The surface that this binder covered on its target, a LysR substrate binding domain-containing protein from Pseudomonadota, had two parts. One was a stretch of strands and loops where aromatic rings lay among glutamates, and the other was the largely hydrophobic face of a helix. The binder was a helical miniprotein of 94 residues. All structures and binding effects described here came from calculation, not experiment.

Target sequence: MVAVPLTKEEREVVVATPGYFKVHGTPRHPRELVHHRCIGWRSSPSAAPYRWEFEEDGITFDVAVEPQITTNDLHLMVRTALAGGGITFAFEESFRPYIDRGELITALDDYLPPFPGFFLYFPNRRNMAPKLRALIDHVRANRLTQL

Starting binder sequence: SSARQKRLEKNLEQMKAFLKEKVRAGELTKRELRRANRAPNFAAALVLAFAAEQFKEDPDFTLDDAIAMVAALADGDTPGAFFDSLLDELDAED

Here is the predicted structure of the unmutated complex.
Amino acid sequence: MVAVPLTKEEREVVVATPGYFKVHGTPRHPRELVHHRCIGWRSSPSAAPYRWEFEEDGITFDVAVEPQITTNDLHLMVRTALAGGGITFAFEESFRPYIDRGELITALDDYLPPFPGFFLYFPNRRNMAPKLRALIDHVRANRLTQL
Amino acid sequence: SSARQKRLEKNLEQMKAFLKEKVRAGELTKRELRRANRAPNFAAALVLAFAAEQFKEDPDFTLDDAIAMVAALADGDTPGAFFDSLLDELDAED
């Protein structure tokens, strides 16, 4: 049995600038986010904004943050957060260089367990069905799934 | 084309049923499905899981069908609509 990794372990993070948190306070529980300026995401103009979902003691819940702005443009979301415009919520990889430089910092990490990696299991990688191999190669080569 | 669109819609409905069964079995969570709205890699991984079964179960299911599904769910005009609809249906069953 061979496992083919399709995704890596990822986590969502709540981030803002140090300056934003200094002025407005750092939330200590996700429900405090309703008192903050939040920058949301939505997949299209007609879609509902992405839910800000958290976990506490094995129980998931979401917070109705009612974002002041929403966008489907990750670059705009990151730029707005970097300008001190509020708190935003996305996968850590989207913010990695800014977090590494201390320009953005995370909050509420204890309420945001990582997503495990996703795998496909095969009896033998060399015997993988040709159509499935071609599909995997297509996905990896065409950047349709790169973040 | 209308025929291509109808074929995609059929395959997406079958994928929805597949994903609902994974959630009912505890093999996938609603939180993970919400991830697919913003994580093209994960949306594509769900298509790959479905396609792996469909290549075995349905001789009419083609590589082009699977590629069209990846495009629709990971990089299409309405990437979140499918998963939002699926989540709504799961919430209604609870």

At the outset, the binder's second helix presented arginines to the target's Glu10, Glu53, Phe91 and Phe115. Its third helix ran across the target's Phe118 toward Leu132, and its fourth lay against the target helix from Ala134 to Val139. Each variant was made from the baseline, the best design up to that point, and compared with it.

## Variant 1: positions 31 and 74

With aspartate in place of Arg31 and leucine in place of Ala74, computed binding went down. Arg31 had rested on the target's Pro113 and Phe115 and hydrogen-bonded to the Pro113 backbone, whereas Ala74 only grazed the target's Leu144. Aspartate may have been too short to do the same, but the variant could not be placed reliably and the cause remained uncertain. Neither substitution was kept.

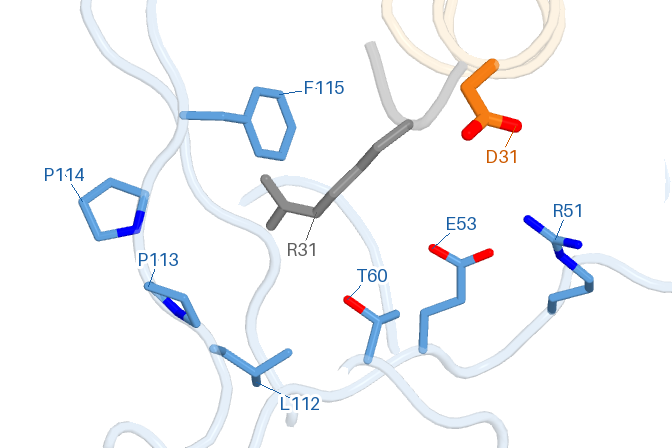
Aspartate (orange) in place of Arg31 (gray), with target residues including Glu53, Pro113 and Phe115 in blue. These views use one predicted model apiece and draw its polar contacts as dashes; the description keeps to bonds found in a majority of the models.

## Variant 2: positions 35 and 55

Histidine in place of Arg35, with threonine in place of Phe55, was predicted to be severely damaging. Arg35 had formed a salt bridge with the target's Glu10 and lain against its Phe91 and Phe115, while Phe55 had covered the target's Lys131 and Leu132. No dependable model of the complex emerged, although shortening both side chains plausibly loosened two separate patches at once. The starting design remained the baseline.

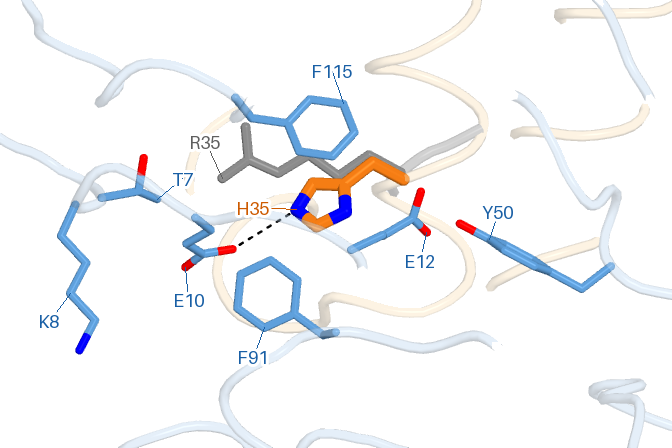
Histidine in place of Arg35, near the target's Glu10, Phe91 and Phe115.

## Variant 3: positions 31 and 52

The variant with glutamate in place of Arg31 and serine in place of Ala52 ranked lower and was set aside. One substitution reversed the charge beside the target's Pro113 and Phe115, and the other put a hydroxyl where a methyl group had met the target's Leu132. The new binding geometry was uncertain. Both acidic residues at position 31 had accompanied a decline, but neither was tested alone.

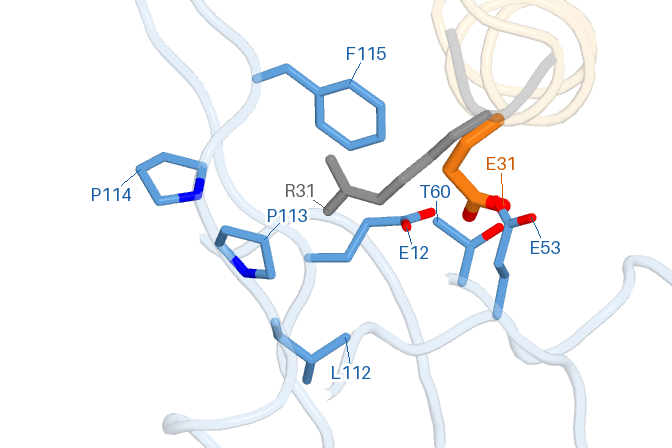
Glutamate in place of Arg31, overlaid on the baseline's pose, with the target's Glu53, Pro113 and Phe115.

## Variant 4: position 70

Tryptophan in place of Val70 was predicted to be tolerated, with essentially no change in rank. Valine had touched the target's Val139, and the indole ring also reached its His138 and Asn142. Elsewhere, the binder's Arg31 left the target's Pro113 and Phe115 for a salt bridge with Glu53. The site evidently had room for a large ring, but wider contact brought no net benefit, and valine stayed.

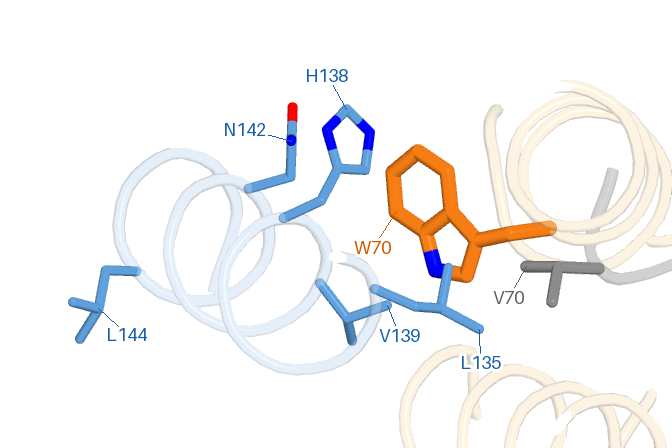
Tryptophan in place of Val70, beside the target's His138, Val139 and Asn142.

## Variant 5: position 41

Computed binding went up sharply with histidine in place of Asn41. The asparagine, near the start of the third helix, had only brushed the target's Thr7, Thr145 and Gln146. Histidine hydrogen-bonded to the target's Glu10 and settled against its Leu144, Thr145 and Gln146. Imidazole offers both polar nitrogens and a flat face, which probably suited this underfilled, partly polar site. This variant became the baseline.

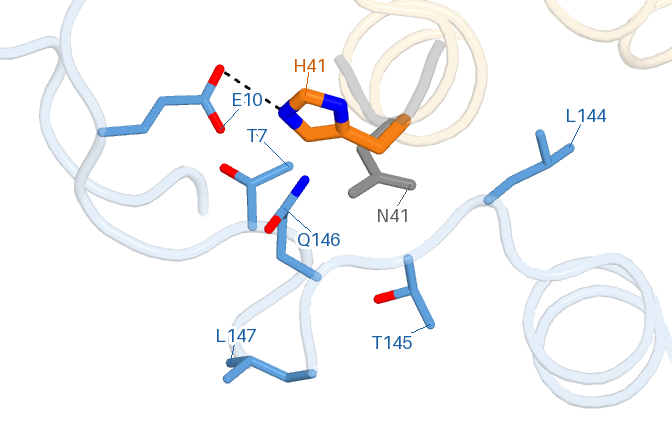
Histidine in place of Asn41, with the target's Glu10, Leu144, Thr145 and Gln146.

## Variant 6: position 38

The calculation favored phenylalanine in place of Arg38, and it was carried forward. Arginine, in the second helix, had made a salt bridge with the target's Glu12 and a hydrogen bond to its Phe89 backbone. Phenylalanine gave these up, stayed against the target's Tyr50 and Ala90, and reached its Trp41. In such aromatic surroundings, a ring may have been less costly to bury than a charge. Nearby contacts shifted too: the binder's Leu28 met the target's Phe118, and Arg31 moved toward the target's Glu53.

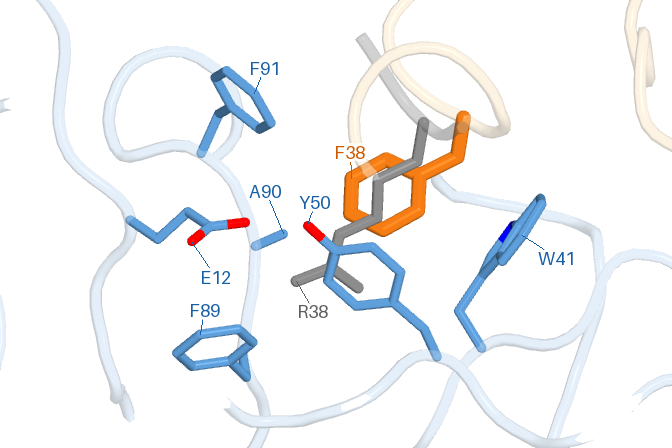
Phenylalanine in place of Arg38, among the target's Glu12, Trp41, Tyr50 and Ala90.

## Variant 7: positions 48 and 67

Histidine in place of Leu48, together with lysine in place of Ile67, was inferior by the score and was dropped. Leu48 had nestled among the target's Leu6, Leu135, Ile136 and Val139, and histidine no longer reached Ile136. Lysine, like isoleucine, lay against the target's His138. The binder's Ala52 and Ala66 also lost contact with the target helix. A polar ring in an aliphatic cluster was a likely cause, though lysine may have contributed.

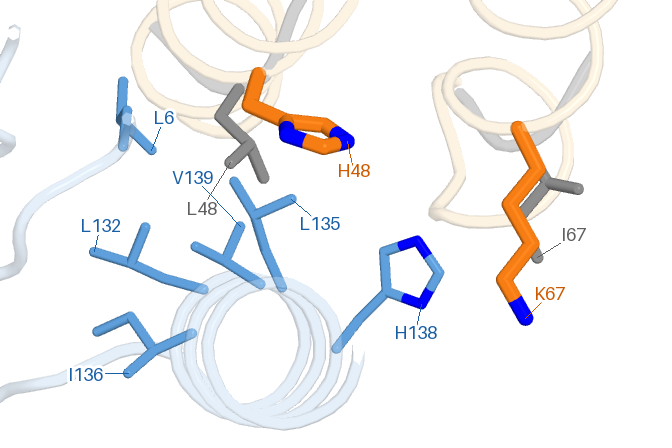
Histidine in place of Leu48 and lysine in place of Ile67, with the target's Leu6, Leu135, Ile136 and His138.

## Variant 8: positions 42 and 76

With leucine in place of Phe42 and valine in place of Gly76, the design ranked higher, and both entered the baseline. Phenylalanine had touched the target's Thr7, Glu10, Phe91, Phe115 and Phe118, of which leucine retained only Thr7 and Phe91. Position 76, in the fifth helix, had no persistent target contact before or after. These contacts did not explain the gain, and neither substitution could be credited alone.

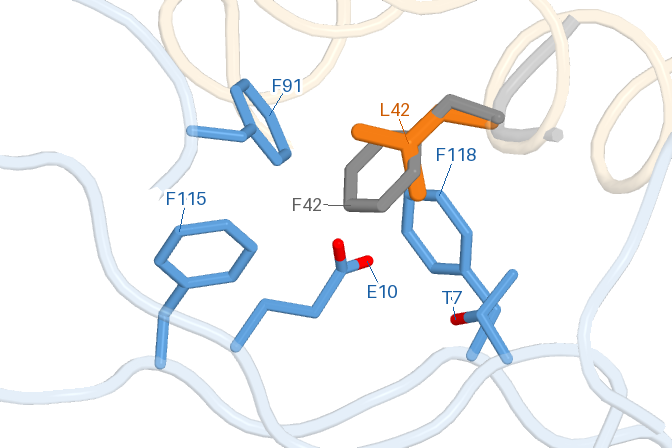
Leucine in place of Phe42, near the target's Thr7, Phe91 and Phe118.

## Variant 9: position 56

Alanine in place of Lys56 left computed binding about the same. Neither side chain, at this end of the third helix, engaged the target consistently, which probably explained why removing the charge mattered so little. The baseline kept its lysine.

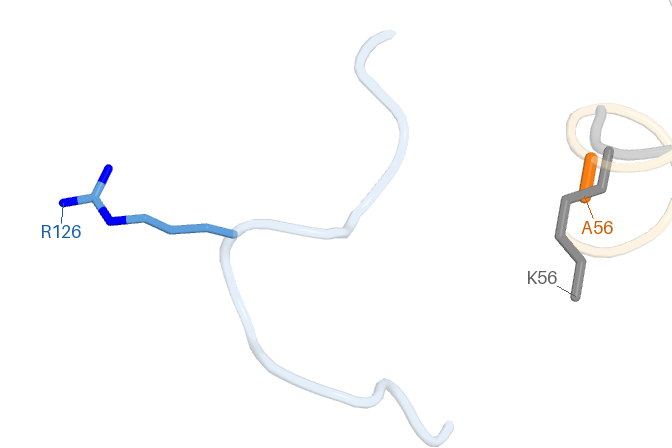
Alanine in place of Lys56, shown with the target's Arg126.

## Variant 10: positions 40 and 70

Glutamate in place of Pro40, combined with lysine in place of Val70, was disfavored by the calculation. Proline had skimmed the target's Leu144, and glutamate found no lasting partner. Lysine preserved the contact with the target's Val139. Since tryptophan had been tolerated there, charge was a likelier difficulty than size, although losing proline could also have altered the start of the third helix. The pair was discarded.

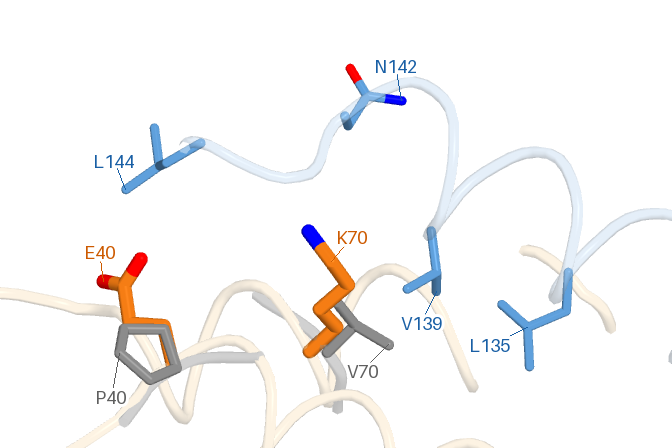
Lysine in place of Val70 and glutamate in place of Pro40, with the target's Val139 and Leu144.

## Variant 11: positions 34 and 61

Tyrosine in place of Arg34 and tryptophan in place of Phe61 together sent computed binding down, so the baseline stood. Arg34 had formed a salt bridge with the target's Glu53, despite lying close to its like-charged Arg51. Tyrosine leaned on the target's Tyr50 and Arg51 and hydrogen-bonded to the Arg51 backbone, but could not form the ion pair. Loop residue 61 kept its backbone hydrogen bond to the target's Lys131, leaving the lost salt bridge as the more evident suspect.

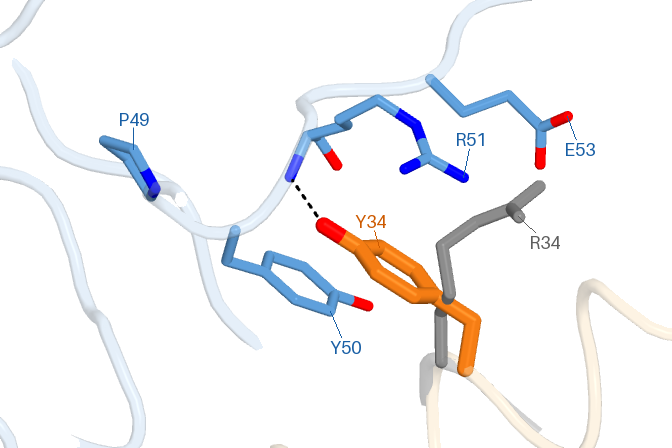
Tyrosine in place of Arg34, beside the target's Tyr50, Arg51 and Glu53.

## Variant 12: position 55

Alanine in place of Phe55 ranked far lower and was not retained. The phenyl ring had extended from the third helix over the target's Lys131 and Leu132, whereas the methyl group scarcely reached Lys131. Lysine's long hydrocarbon stem can form a nonpolar surface with a neighboring leucine, and covering that surface appeared to be important. This single substitution also suggested that losing Phe55 had contributed to the result of variant 2.

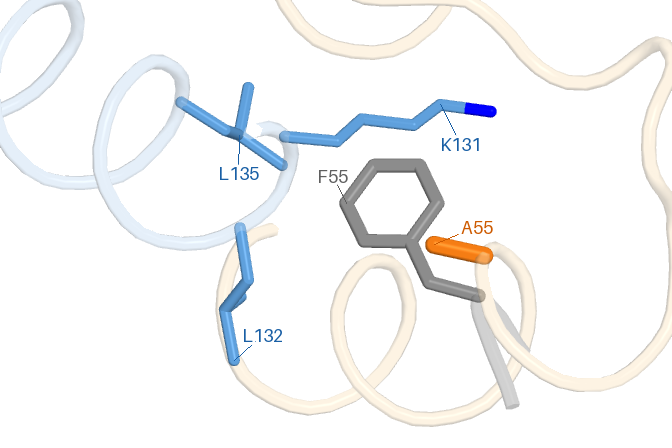
Alanine in place of Phe55, with the target's Lys131, Leu132 and Leu135.

## Variant 13: position 34

Lysine in place of Arg34 was predicted to be damaging. Although it carried the same charge, lysine lost the salt bridge to the target's Glu53 and the contact with its Arg51, and merely grazed its Tyr50. Both replacements at this position had thus forfeited the ion pair, suggesting a need for arginine's reach and broad guanidinium group. Arg34 remained.

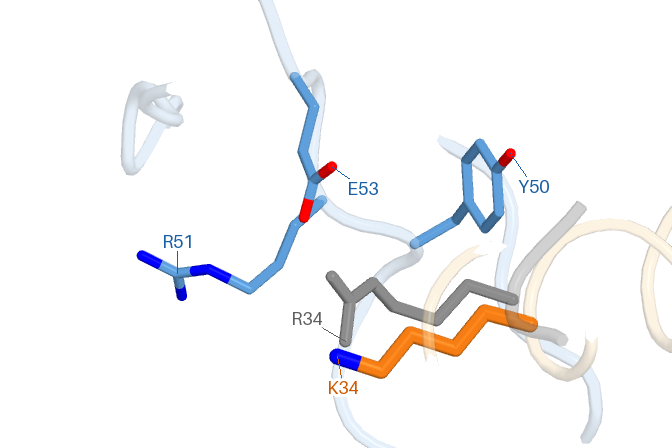
Lysine in place of Arg34, near the target's Tyr50, Arg51 and Glu53.

## Variant 14: positions 38 and 80

With isoleucine in place of Phe38 and leucine in place of Gly80, the variant was about level by the score. Isoleucine maintained contact with the target's Trp41, Tyr50 and Phe91, and exchanged the target's Ala90 for its Leu74. Residue 80 only brushed the target's Ser43 in either form. Hydrophobic bulk therefore seemed to matter more than aromaticity at position 38, although opposing effects could have canceled. The baseline was unchanged.

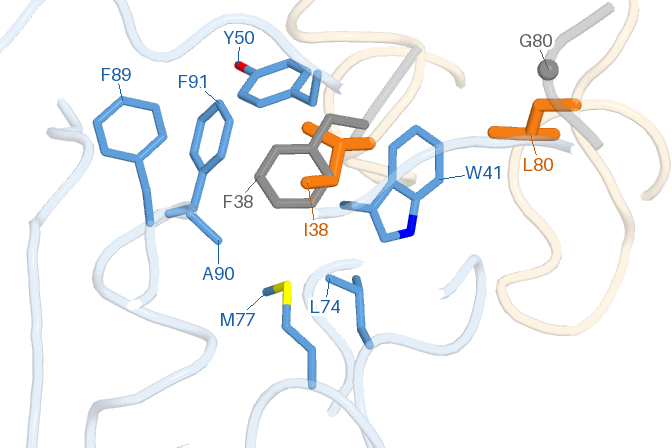
Isoleucine in place of Phe38 and leucine in place of Gly80, with the target's Trp41, Tyr50, Leu74 and Phe91.

## Variant 15: positions 66 and 79

Glycine in place of Ala66, with arginine in place of Pro79, was predicted to be advantageous, and both were adopted. Glycine made less contact with the target's Leu135 than alanine had, while residue 79 traded a glancing touch on the target's Ser43 for one on its Trp41. The added contacts lay elsewhere: the binder's His41 hydrogen-bonded to the target's Arg143, and Val76 met the target's Trp41. Phe61 meanwhile lost its hydrogen bond to the target's Lys131. The binder may have reseated slightly, through either substitution or both.

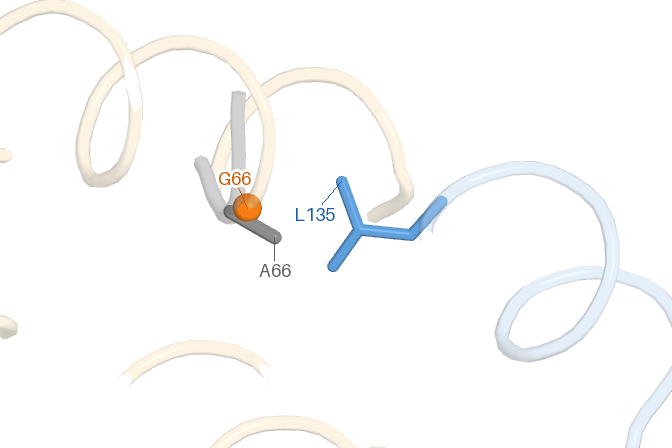
Glycine in place of Ala66, opposite the target's Leu135.

## Variant 16: positions 28 and 61

The calculation disfavored isoleucine in place of Leu28 paired with arginine in place of Phe61, and neither loop substitution was kept. Leucine had rested on the target's Phe118, which isoleucine failed to engage, and the binder's Leu42 lost that ring too. Residue 61 regained its backbone hydrogen bond to the target's Lys131. Poorer coverage of Phe118 was a plausible cause, though removing the phenylalanine may have carried its own cost.

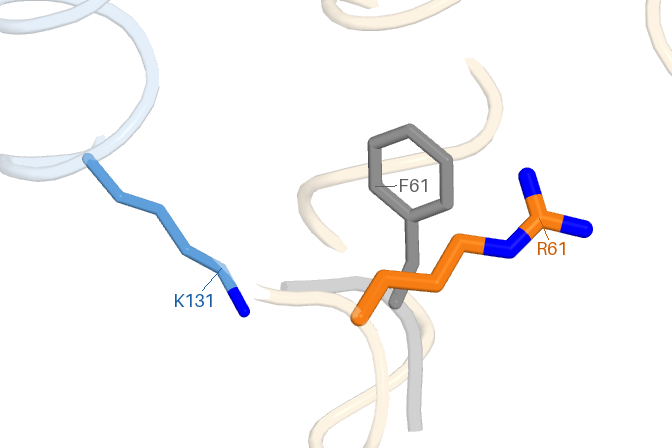
Arginine in place of Phe61, with the target's Lys131.

## Variant 17: position 66

Computed binding went down steeply with leucine in place of Gly66. Leucine pressed on the target's Leu135, which glycine had hardly touched, but the binder's His41 lost the target's Arg143, and Leu48 lost the target's Ile136. The larger side chain probably wedged the fourth helix away from the target, consistent with alanine and glycine both having been accommodated. Glycine was retained.

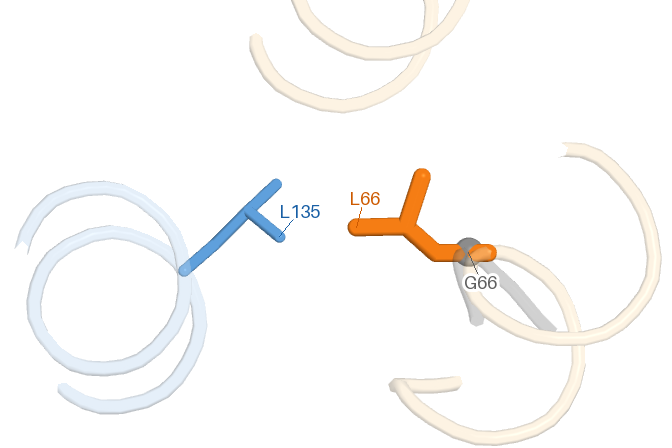
Leucine in place of Gly66, beside the target's Leu135.

## What the predictions favored

The best design was variant 15, which ranked far above the start. It carried Phe38, His41, Leu42, Gly66, Val76 and Arg79, and its interface was predicted with confidence.

Final binder sequence: SSARQKRLEKNLEQMKAFLKEKVRAGELTKRELRRANFAPHLAAALVLAFAAEQFKEDPDFTLDDGIAMVAALADVDTRGAFFDSLLDELDAED

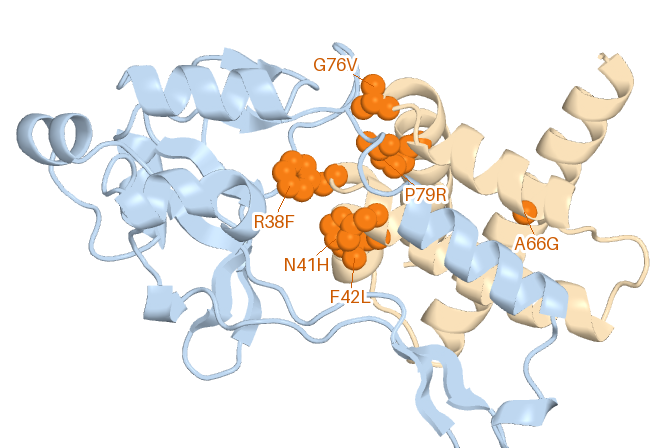
The whole final complex, with the target pale blue, the binder pale orange and the side chains that differ from the start as orange spheres.

Over the target's strands and loops, the predictions favored histidine at binder position 41, hydrogen-bonding to the target's Glu10, and a bulky hydrophobic residue at 38 against its Trp41, Tyr50 and Phe91. They also favored arginine at 34, paired with the target's Glu53. On the target helix, they favored phenylalanine at binder position 55 and a very small residue at 66. Single substitutions supported each of these positions. Less certain evidence, from pairs, pointed to arginine at 31 and 35, leucine at 28, 42 and 48, and an uncharged residue at 70.

The clearest changes to avoid were cutting back Phe55, putting a bulky side chain at 66 and treating lysine as equivalent to Arg34. Acidic residues at 31 and polar residues facing the target's hydrophobic helix were also suspect. Added contact alone was a poor guide: computed binding appeared to depend on each side chain suiting its patch without displacing the rest of the interface.